Designing a nanobody against a bacterial HEPN domain-containing protein

Target, the HEPN domain-containing protein: MTENRKTLIEYRLTQARDSIREADVLNQSGMSRRSVMNRLYYAMFYAVLALLQEKEMGTSKHSGAIALFDREYVKTGVFSKQMSKALHRAFELRQKGDYMEEAEVTSDDVAEIRPATEQFVECAEQLLLGSN

Starting nanobody, numbered sequentially along the chain: EVQLVESGGGLVQPGGSLRLSCAASGFTLSDNSMSWVRQAPGKGLEWIGRIGKLGFPSYNPSLKSLVTISRDNSKNTLYLQMNSLRAEDTATYYCATGSGGEYNLGYAYWGQGTTVTVSS

Modelled complex:
């Protein structure tokens, strides 16, 4: 019935997991914290796209997608405020990394956002792929 | 005045569990990254873990299965739950905050510490 939607959702969740693996490789290789944070952000962002695809929602802008996610999944209690704050923090740090000194992304930022990203993607997977 | 006060230490048997508390005053605990650090008698400082501003904890890999860091924002209090305690977990346990981290234990603010002794 919704096989095209399911295929797109699964693709986006795969992108999310690939982004986490890329972040881990970059971090283990001693690459910049900005690069690691960028991959963590995209992991959560791809999960957001999968969640919005389930509701047949979309937007061309990152900030629009995040706003829809907050409305549909955070304000409803499906995702915690803590996970929303992690997404917003990573989004903020991505923008700062593009226009500001690399020193603005700290080791504490990475250390906190990495486990947050794991939980975020896991929550999306459980919601979209079935209960575990 | 910024103040950190640890409590909950004492004598515990091997295999036992213990929850330490760190009461913060003079600042909002949830606006800061908070860490637990311990020092065994005659040894250096060992980083246990931290809980960040967003509430996600990170741990020393060698202690990860034995400890849980949490906080209660309404009580402005940080917690360290320790399970399956061993004699080598005998130490003074500190909470700390400021510019320090896993690889730089030069935190700006420290509590006085609470002593845990694991012995039969």
């Amino acid at each position: 019935m919704t096989e095209n939607r399911k295929t797109l959702i699964e693709y986006r969740l795969t992108q999310a997991r690939d982004s986490i693996r890329e972040a881990d490789v970059l971090n283990q290789s001693g690459m910049s914290r900005r690069s690691v944070m960028n991959r963590l952000y995209y992991a959560m962002f791809y999960a957001v796209l999968a969640l919005l695809q389930e509701k047949e929602m979309g937007t061309s802008k990152h900030s629009g997608a995040i706003a829809l996610f907050d409305r549909e999944y955070v304000k409803t209690g499906v995702f915690s405020k803590q996970m929303s704050k992690a997404l917003h923090r990573a989004f903020e740090l991505r923008q700062k990394g593009d226009y500001m000194e690399e020193a603005e992304v700290t080791s504490d930022d990475v250390a906190e956002i990495r486990p947050a990203t794991e939980q975020f993607v896991e929550c999306a997977e459980q919601l979209l792929l079935g209960s575990n | 005045e910024v103040q950190l006060v640890e409590s909950g230490g004492g004598l515990v048997q091997p295999g036992g569990s213990l929850r330490l508390s760190c009461a913060a005053s003079g600042f909002t605990l949830s606006d800061n990254s908070m860490s637990w650090v311990r020092q065994a008698p005659g040894k250096g400082l060992e980083w246990i873990g931290r809980i960040g501003k967003l509430g996600f904890p990170s741990y020393n890999p060698s202690l990860k299965s034995l400890v849980t860091i949490s906080r209660d924002n309404s009580k402005n209090t940080l917690y360290l739950q320790m399970n399956s305690l061993r004699a080598e977990d005998t130490a003074t346990y500190y909470c700390a905050t400021g510019s320090g981290g896993e690889y730089n234990l030069g935190y700006a603010y420290w509590g006085q510490g609470t002593t845990v002794t694991v012995s039969s």

None of these binders has been made or assayed; the structures and the effects on binding are all predictions.

1. Problem: What does S33H/G106N do to the starting nanobody? Solution: It is predicted to stabilize the complex. In CDR1, S33 only grazes target D108, whereas the larger H33 rests against both D108 and E112. Position 106 in CDR3 makes no lasting contact either way. In CDR2, F56 gains target M83, although some backbone hydrogen bonds are lost. The histidine seems the likelier contributor, but the replacements are not separated. This candidate becomes the current lead.

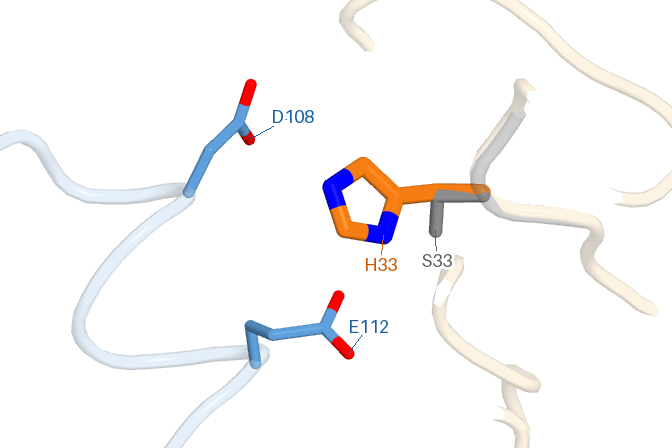
S33H, with the old binder laid onto the new pose, the old side chain in gray, the new one in orange and target D108 and E112 in blue. Each close-up shows one of several predicted models, with close polar atoms joined by dashes; the discussion ignores those that don't recur across predictions.

2. Problem: How does the current lead respond to the positive charges of H33R/G52R/L54K? Solution: They are predicted to destabilize the complex severely, and no reliable binding mode emerges. In the current lead, H33 lies against target D108 and E112, G52 brushes E112, and L54 covers target K85, A86 and E112. Despite the nearby acids, arginine may be too bulky at 52, and K54 may be repelled by target K85.

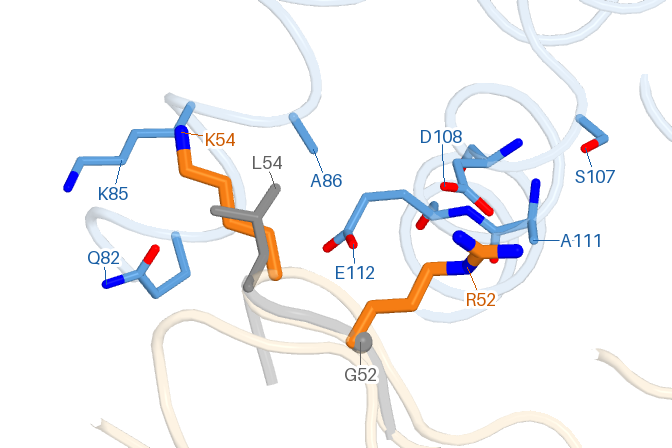
L54K and G52R laid onto the earlier pose, near target K85, A86, D108 and E112.

3. Problem: What about shorter side chains in CDR2, with R50H/L54V/F56L? Solution: Strong destabilization is predicted, with no trustworthy pose. R50 only skims target A111 in the current lead, but L54 is well packed and F56 nestles among target Q82, M83, P115, A116 and Q119. Trimming both hydrophobic residues plausibly leaves this helical surface poorly filled.

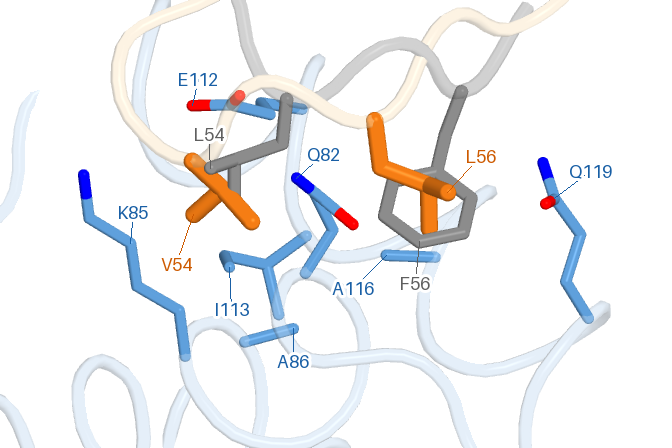
L54V and F56L beside target Q82, K85, A86, E112, A116 and Q119.

4. Problem: What happens when CDR3 receives S99G/E102R/N104Y? Solution: The complex is predicted to be greatly destabilized, and the binder's placement becomes uncertain. None of the three original residues holds a steady contact with the target, so contacts do not explain this result.

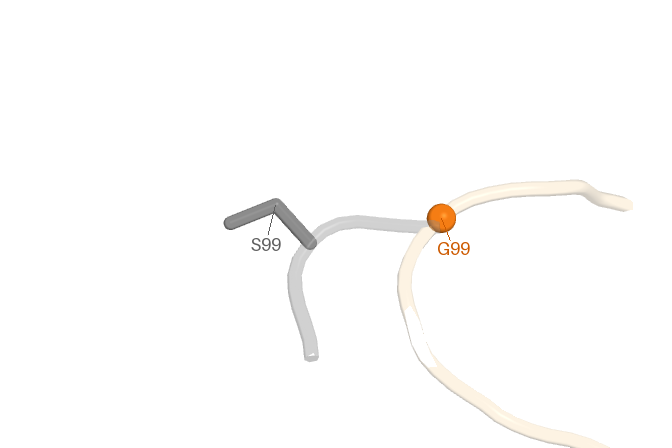
S99G, with no target residue close enough to be drawn.

5. Problem: How do the larger side chains of G52E/L54Y/F56W fare? Solution: They are predicted to destabilize the complex sharply, leaving no dependable pose. E52 would bring a negative charge next to target E112, while the bigger rings may overfill the places occupied by L54 and F56. Candidate 1 remains the current lead.

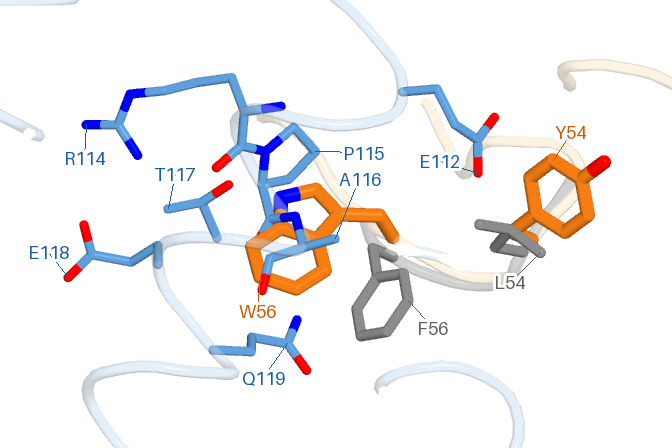
F56W and L54Y laid onto the earlier pose, near target E112, P115, A116 and Q119.

6. Problem: What follows from R50Y/G52A/E102S? Solution: This set is predicted to stabilize the complex. Where R50 hardly reached target A111, Y50 hydrogen-bonds to its backbone and lies against A111 and P115. The methyl group of A52 meets target E112, which glycine only brushed. Position 102 stays out of contact. The pose shifts, and binder H33 gains a hydrogen bond to the backbone of target D108 and packing with A111. A ring and a methyl appear to suit the nonpolar parts of this helix. This candidate is the new current lead.

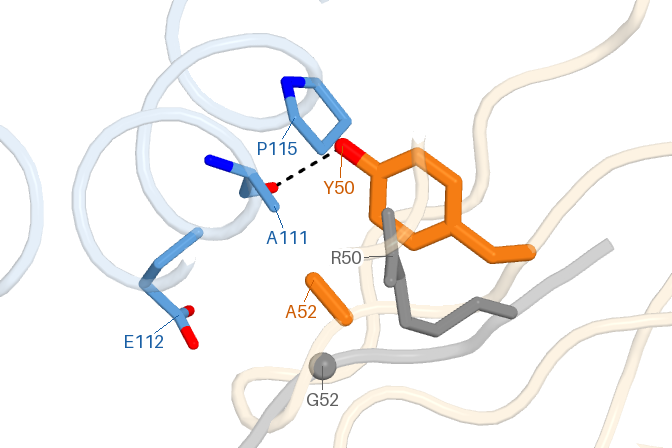
R50Y and G52A with target A111, E112 and P115.

7. Problem: Suppose Y50R/A52G restores two original residues while S102 stays; what then? Solution: The reversal is predicted to destabilize the complex markedly. R50 only skims target D108 and A111, and G52 scarcely reaches E112. As the pose shifts, binder H33 loses its new hydrogen bond and its packing with A111. The preceding gain therefore seems to belong to the Y50 and A52 pair rather than to S102.

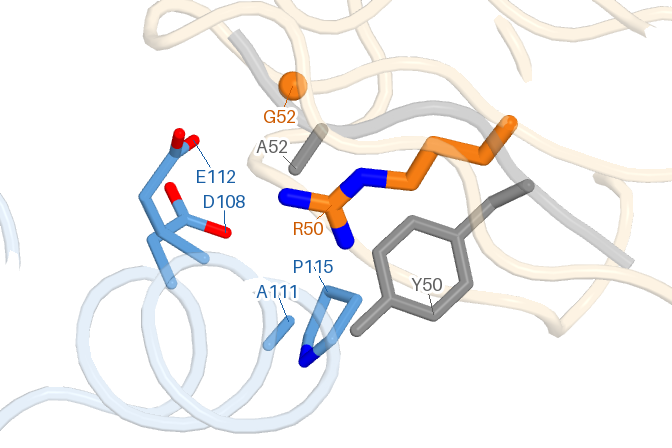
Y50R and A52G with target D108, A111, E112 and P115.

8. Problem: What is the effect of K53R/F56L? Solution: A large destabilization is predicted. R53 keeps the backbone hydrogen bond to target E112 and adds salt bridges to D108 and E112, while binder K64 pairs with target E118 and E122. However, L56 misses target M83, L54 leaves target K85, and H33 loses its hydrogen bond to D108. Salt bridges on a surface compete with water, and here they apparently cannot make up for the poorer fit.

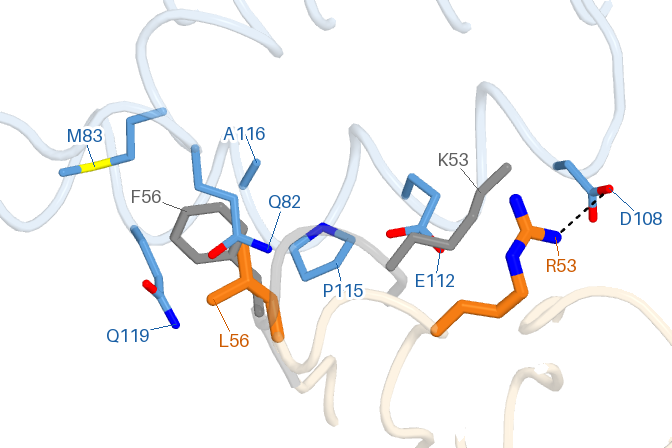
F56L and K53R with target Q82, M83, D108, E112, P115, A116 and Q119.

9. Problem: What does Y50L do by itself? Solution: This single replacement is predicted to destabilize the complex heavily, and no convincing pose remains. Leucine is hydrophobic, but it lacks both the ring that lies against target A111 and P115 and the hydroxyl that bonds to the A111 backbone. Either loss could be responsible.

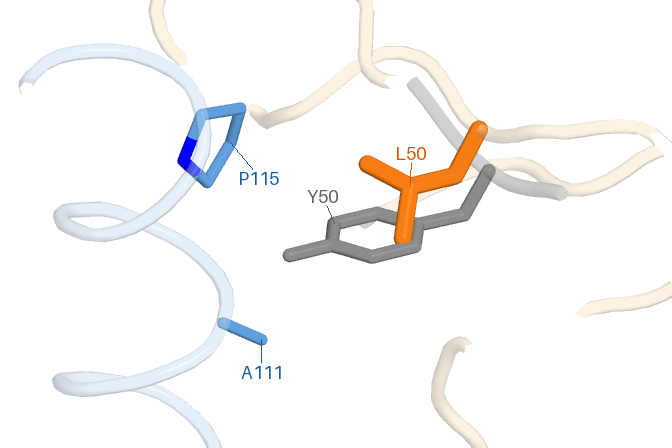
Y50L beside target A111 and P115.

10. Problem: How does a more polar CDR2, L54T/F56R/S58D, compare with the current lead? Solution: It is predicted to destabilize the complex greatly, and the binder cannot be placed with confidence. S58 only grazes target P115 in the current lead, so the likelier cost is the nonpolar packing of L54 with target K85 and E112, and of F56 around target M83 and A116.

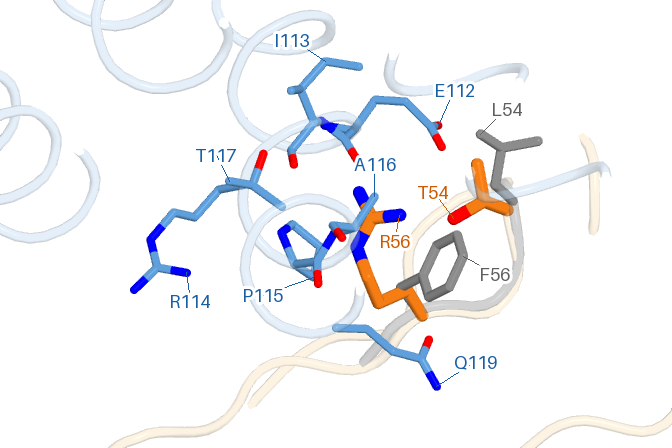
F56R and L54T laid onto the earlier pose, near target E112, P115, A116 and Q119.

11. Problem: What comes of H33F/F56R? Solution: Severe destabilization is predicted, without a reliable pose. Phenylalanine keeps a ring at 33 but cannot make histidine's hydrogen bond to target D108. Arginine at 56 puts a flexible, charged chain where a ring met target M83, P115 and A116. This candidate alone cannot tell the two effects apart.

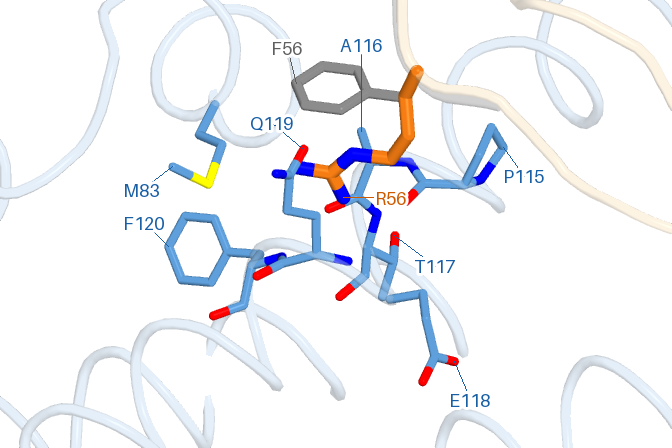
F56R laid onto the earlier pose, near target M83, P115, A116 and Q119.

12. Problem: What if Y50R/A52G comes together with S99G? Solution: The combination is predicted to destabilize the complex strongly, and the pose is left unresolved. It removes the Y50 and A52 side chains that meet target A111, E112 and P115. Changing S99, which just brushes target D108, offers no rescue.

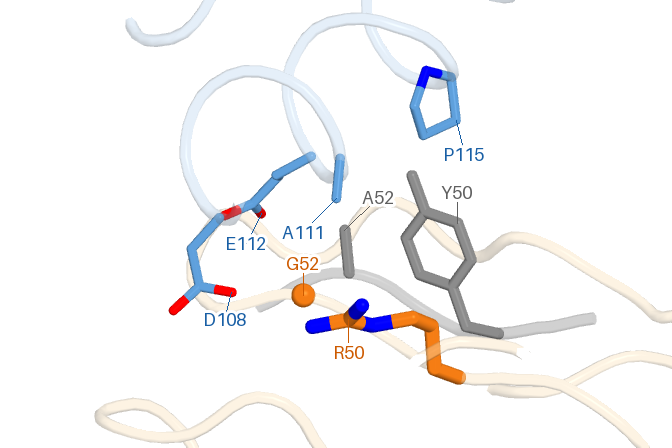
Y50R and A52G near target D108, A111, E112 and P115.

13. Problem: How do the two acids of F56E/S99D behave? Solution: They are predicted to destabilize the complex by a wide margin, with no credible pose. E56 would place a carboxylate on the largely nonpolar patch that F56 covers, and D99 may be repelled by target D108. Candidate 6 is still the current lead.

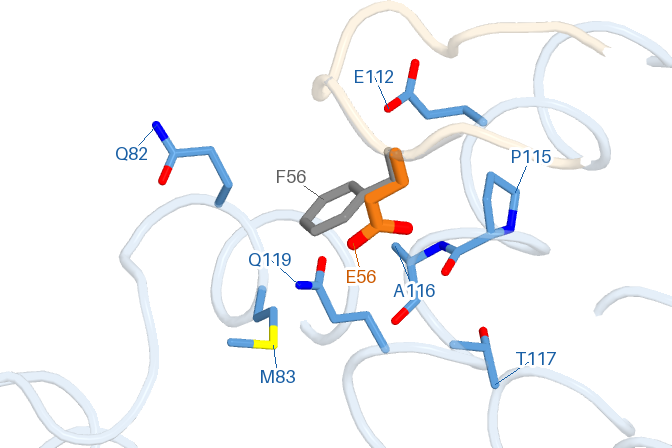
F56E laid onto the earlier pose, near target Q82, M83, P115, A116 and Q119.

14. Problem: What results from N32Y/H33F/P57T? Solution: These replacements are predicted to stabilize the complex and give the new current lead. F33 keeps histidine's packing with target D108, A111 and E112 without its hydrogen bond. Position 32 makes no steady contact, and position 57 still only skims target P115, so the contacts do not clearly explain the gain. Since F33 is tolerated here, F56R is the likelier cause of the loss in candidate 11.

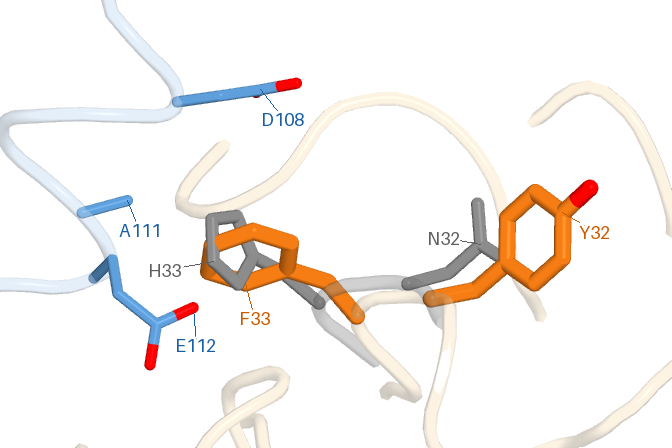
H33F and N32Y with target D108, A111 and E112.

15. Problem: Where does Y32N/A52G/Y107F take the design? Solution: The complex is predicted to be substantially destabilized. Binder positions 32 and 107 have no lasting target contact before or after, while removing the A52 methyl reduces packing with target E112 to a light touch. That fits the other returns to G52, though indirect effects of the accompanying replacements remain possible.

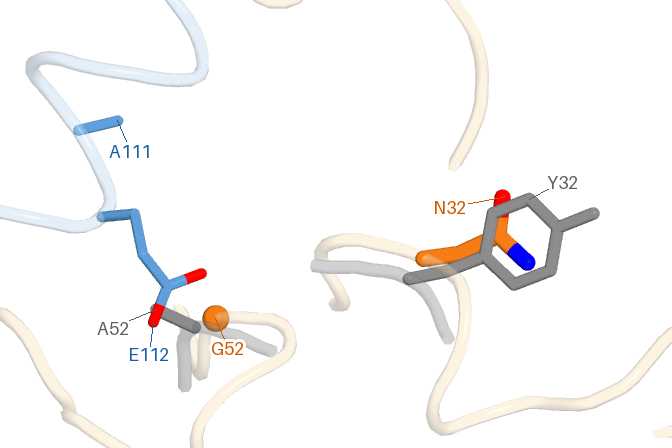
A52G and Y32N with target A111 and E112.

16. Problem: What does F33K/S58W do? Solution: It is predicted to destabilize the complex sharply. The pose shifts, with K33 forming a salt bridge to target D108 and W58 lying against target R114 and P115, where serine only grazed P115. The ring at 33 that spanned target D108, A111 and E112 is gone. As in candidate 8, a charge pair seems a poor exchange for packing, although the bulk of W58 may also contribute.

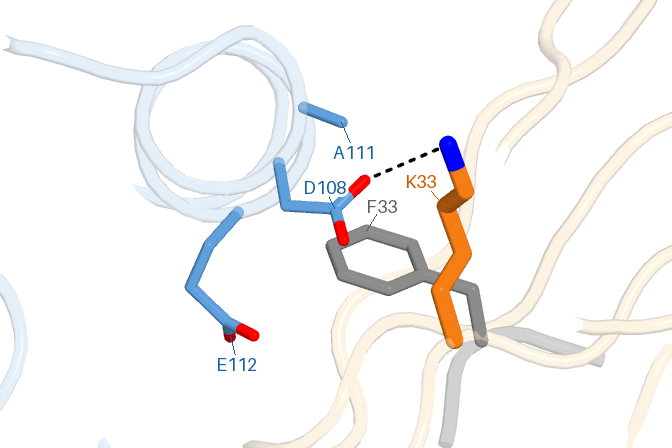
F33K with target D108, A111 and E112.

17. Problem: What happens when T57P returns proline to CDR2? Solution: It is predicted to stabilize the complex, and the candidate becomes the current lead. Residue 57 touches target P115 only lightly either way, but its neighbor S58 now settles against P115. Proline may hold the loop in a suitable shape. This also suggests that candidate 14 gained through N32Y, H33F or both, in spite of P57T.

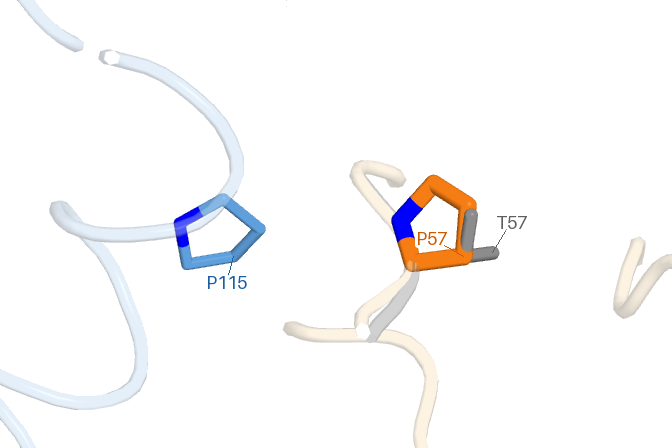
T57P beside target P115.

Candidate 17 is the best design overall. It carries N32Y/S33F/R50Y/G52A/E102S/G106N and is predicted to form a far more stable complex than the starting nanobody, with a confidently modelled interface.

Final sequence: EVQLVESGGGLVQPGGSLRLSCAASGFTLSDYFMSWVRQAPGKGLEWIGYIAKLGFPSYNPSLKSLVTISRDNSKNTLYLQMNSLRAEDTATYYCATGSGGSYNLNYAYWGQGTTVTVSS

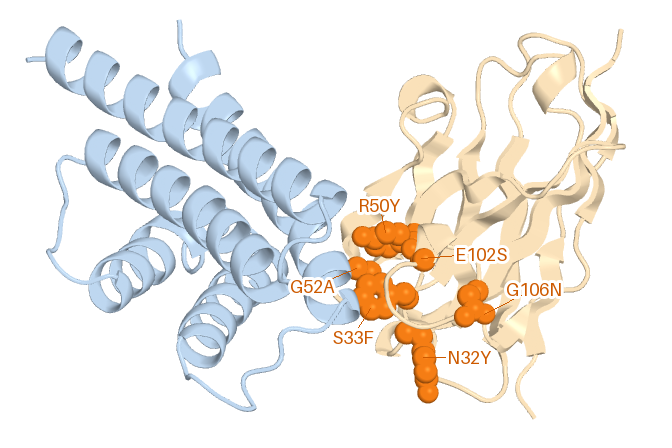
The whole final complex, with the target in pale blue, the binder in pale orange and the side chains that differ from the start as orange spheres.

What, then, does this target want from a binder? The predictions favor close packing against its helices, mostly from CDR2. They favor a ring at binder position 33 across target D108, A111 and E112, tyrosine at 50 to bond with the A111 backbone, and a small alanine at 52 against E112. They retain L54 over target K85, A86 and E112, and F56 among target Q82, M83, P115, A116 and Q119; every candidate altering either fares much worse, though always with other replacements present. Proline is preferred at 57, with S58 against target P115. Backbone hydrogen bonds from binder K53 and L54 to target E112, and from binder G100 to target D108, complete the interface.

The predictions argue against glycine or large charged residues at 52, leucine or arginine at 50, and charges at 33, 54 or 56. Although the site carries acidic residues, they do not favor giving up snug packing to gain salt bridges.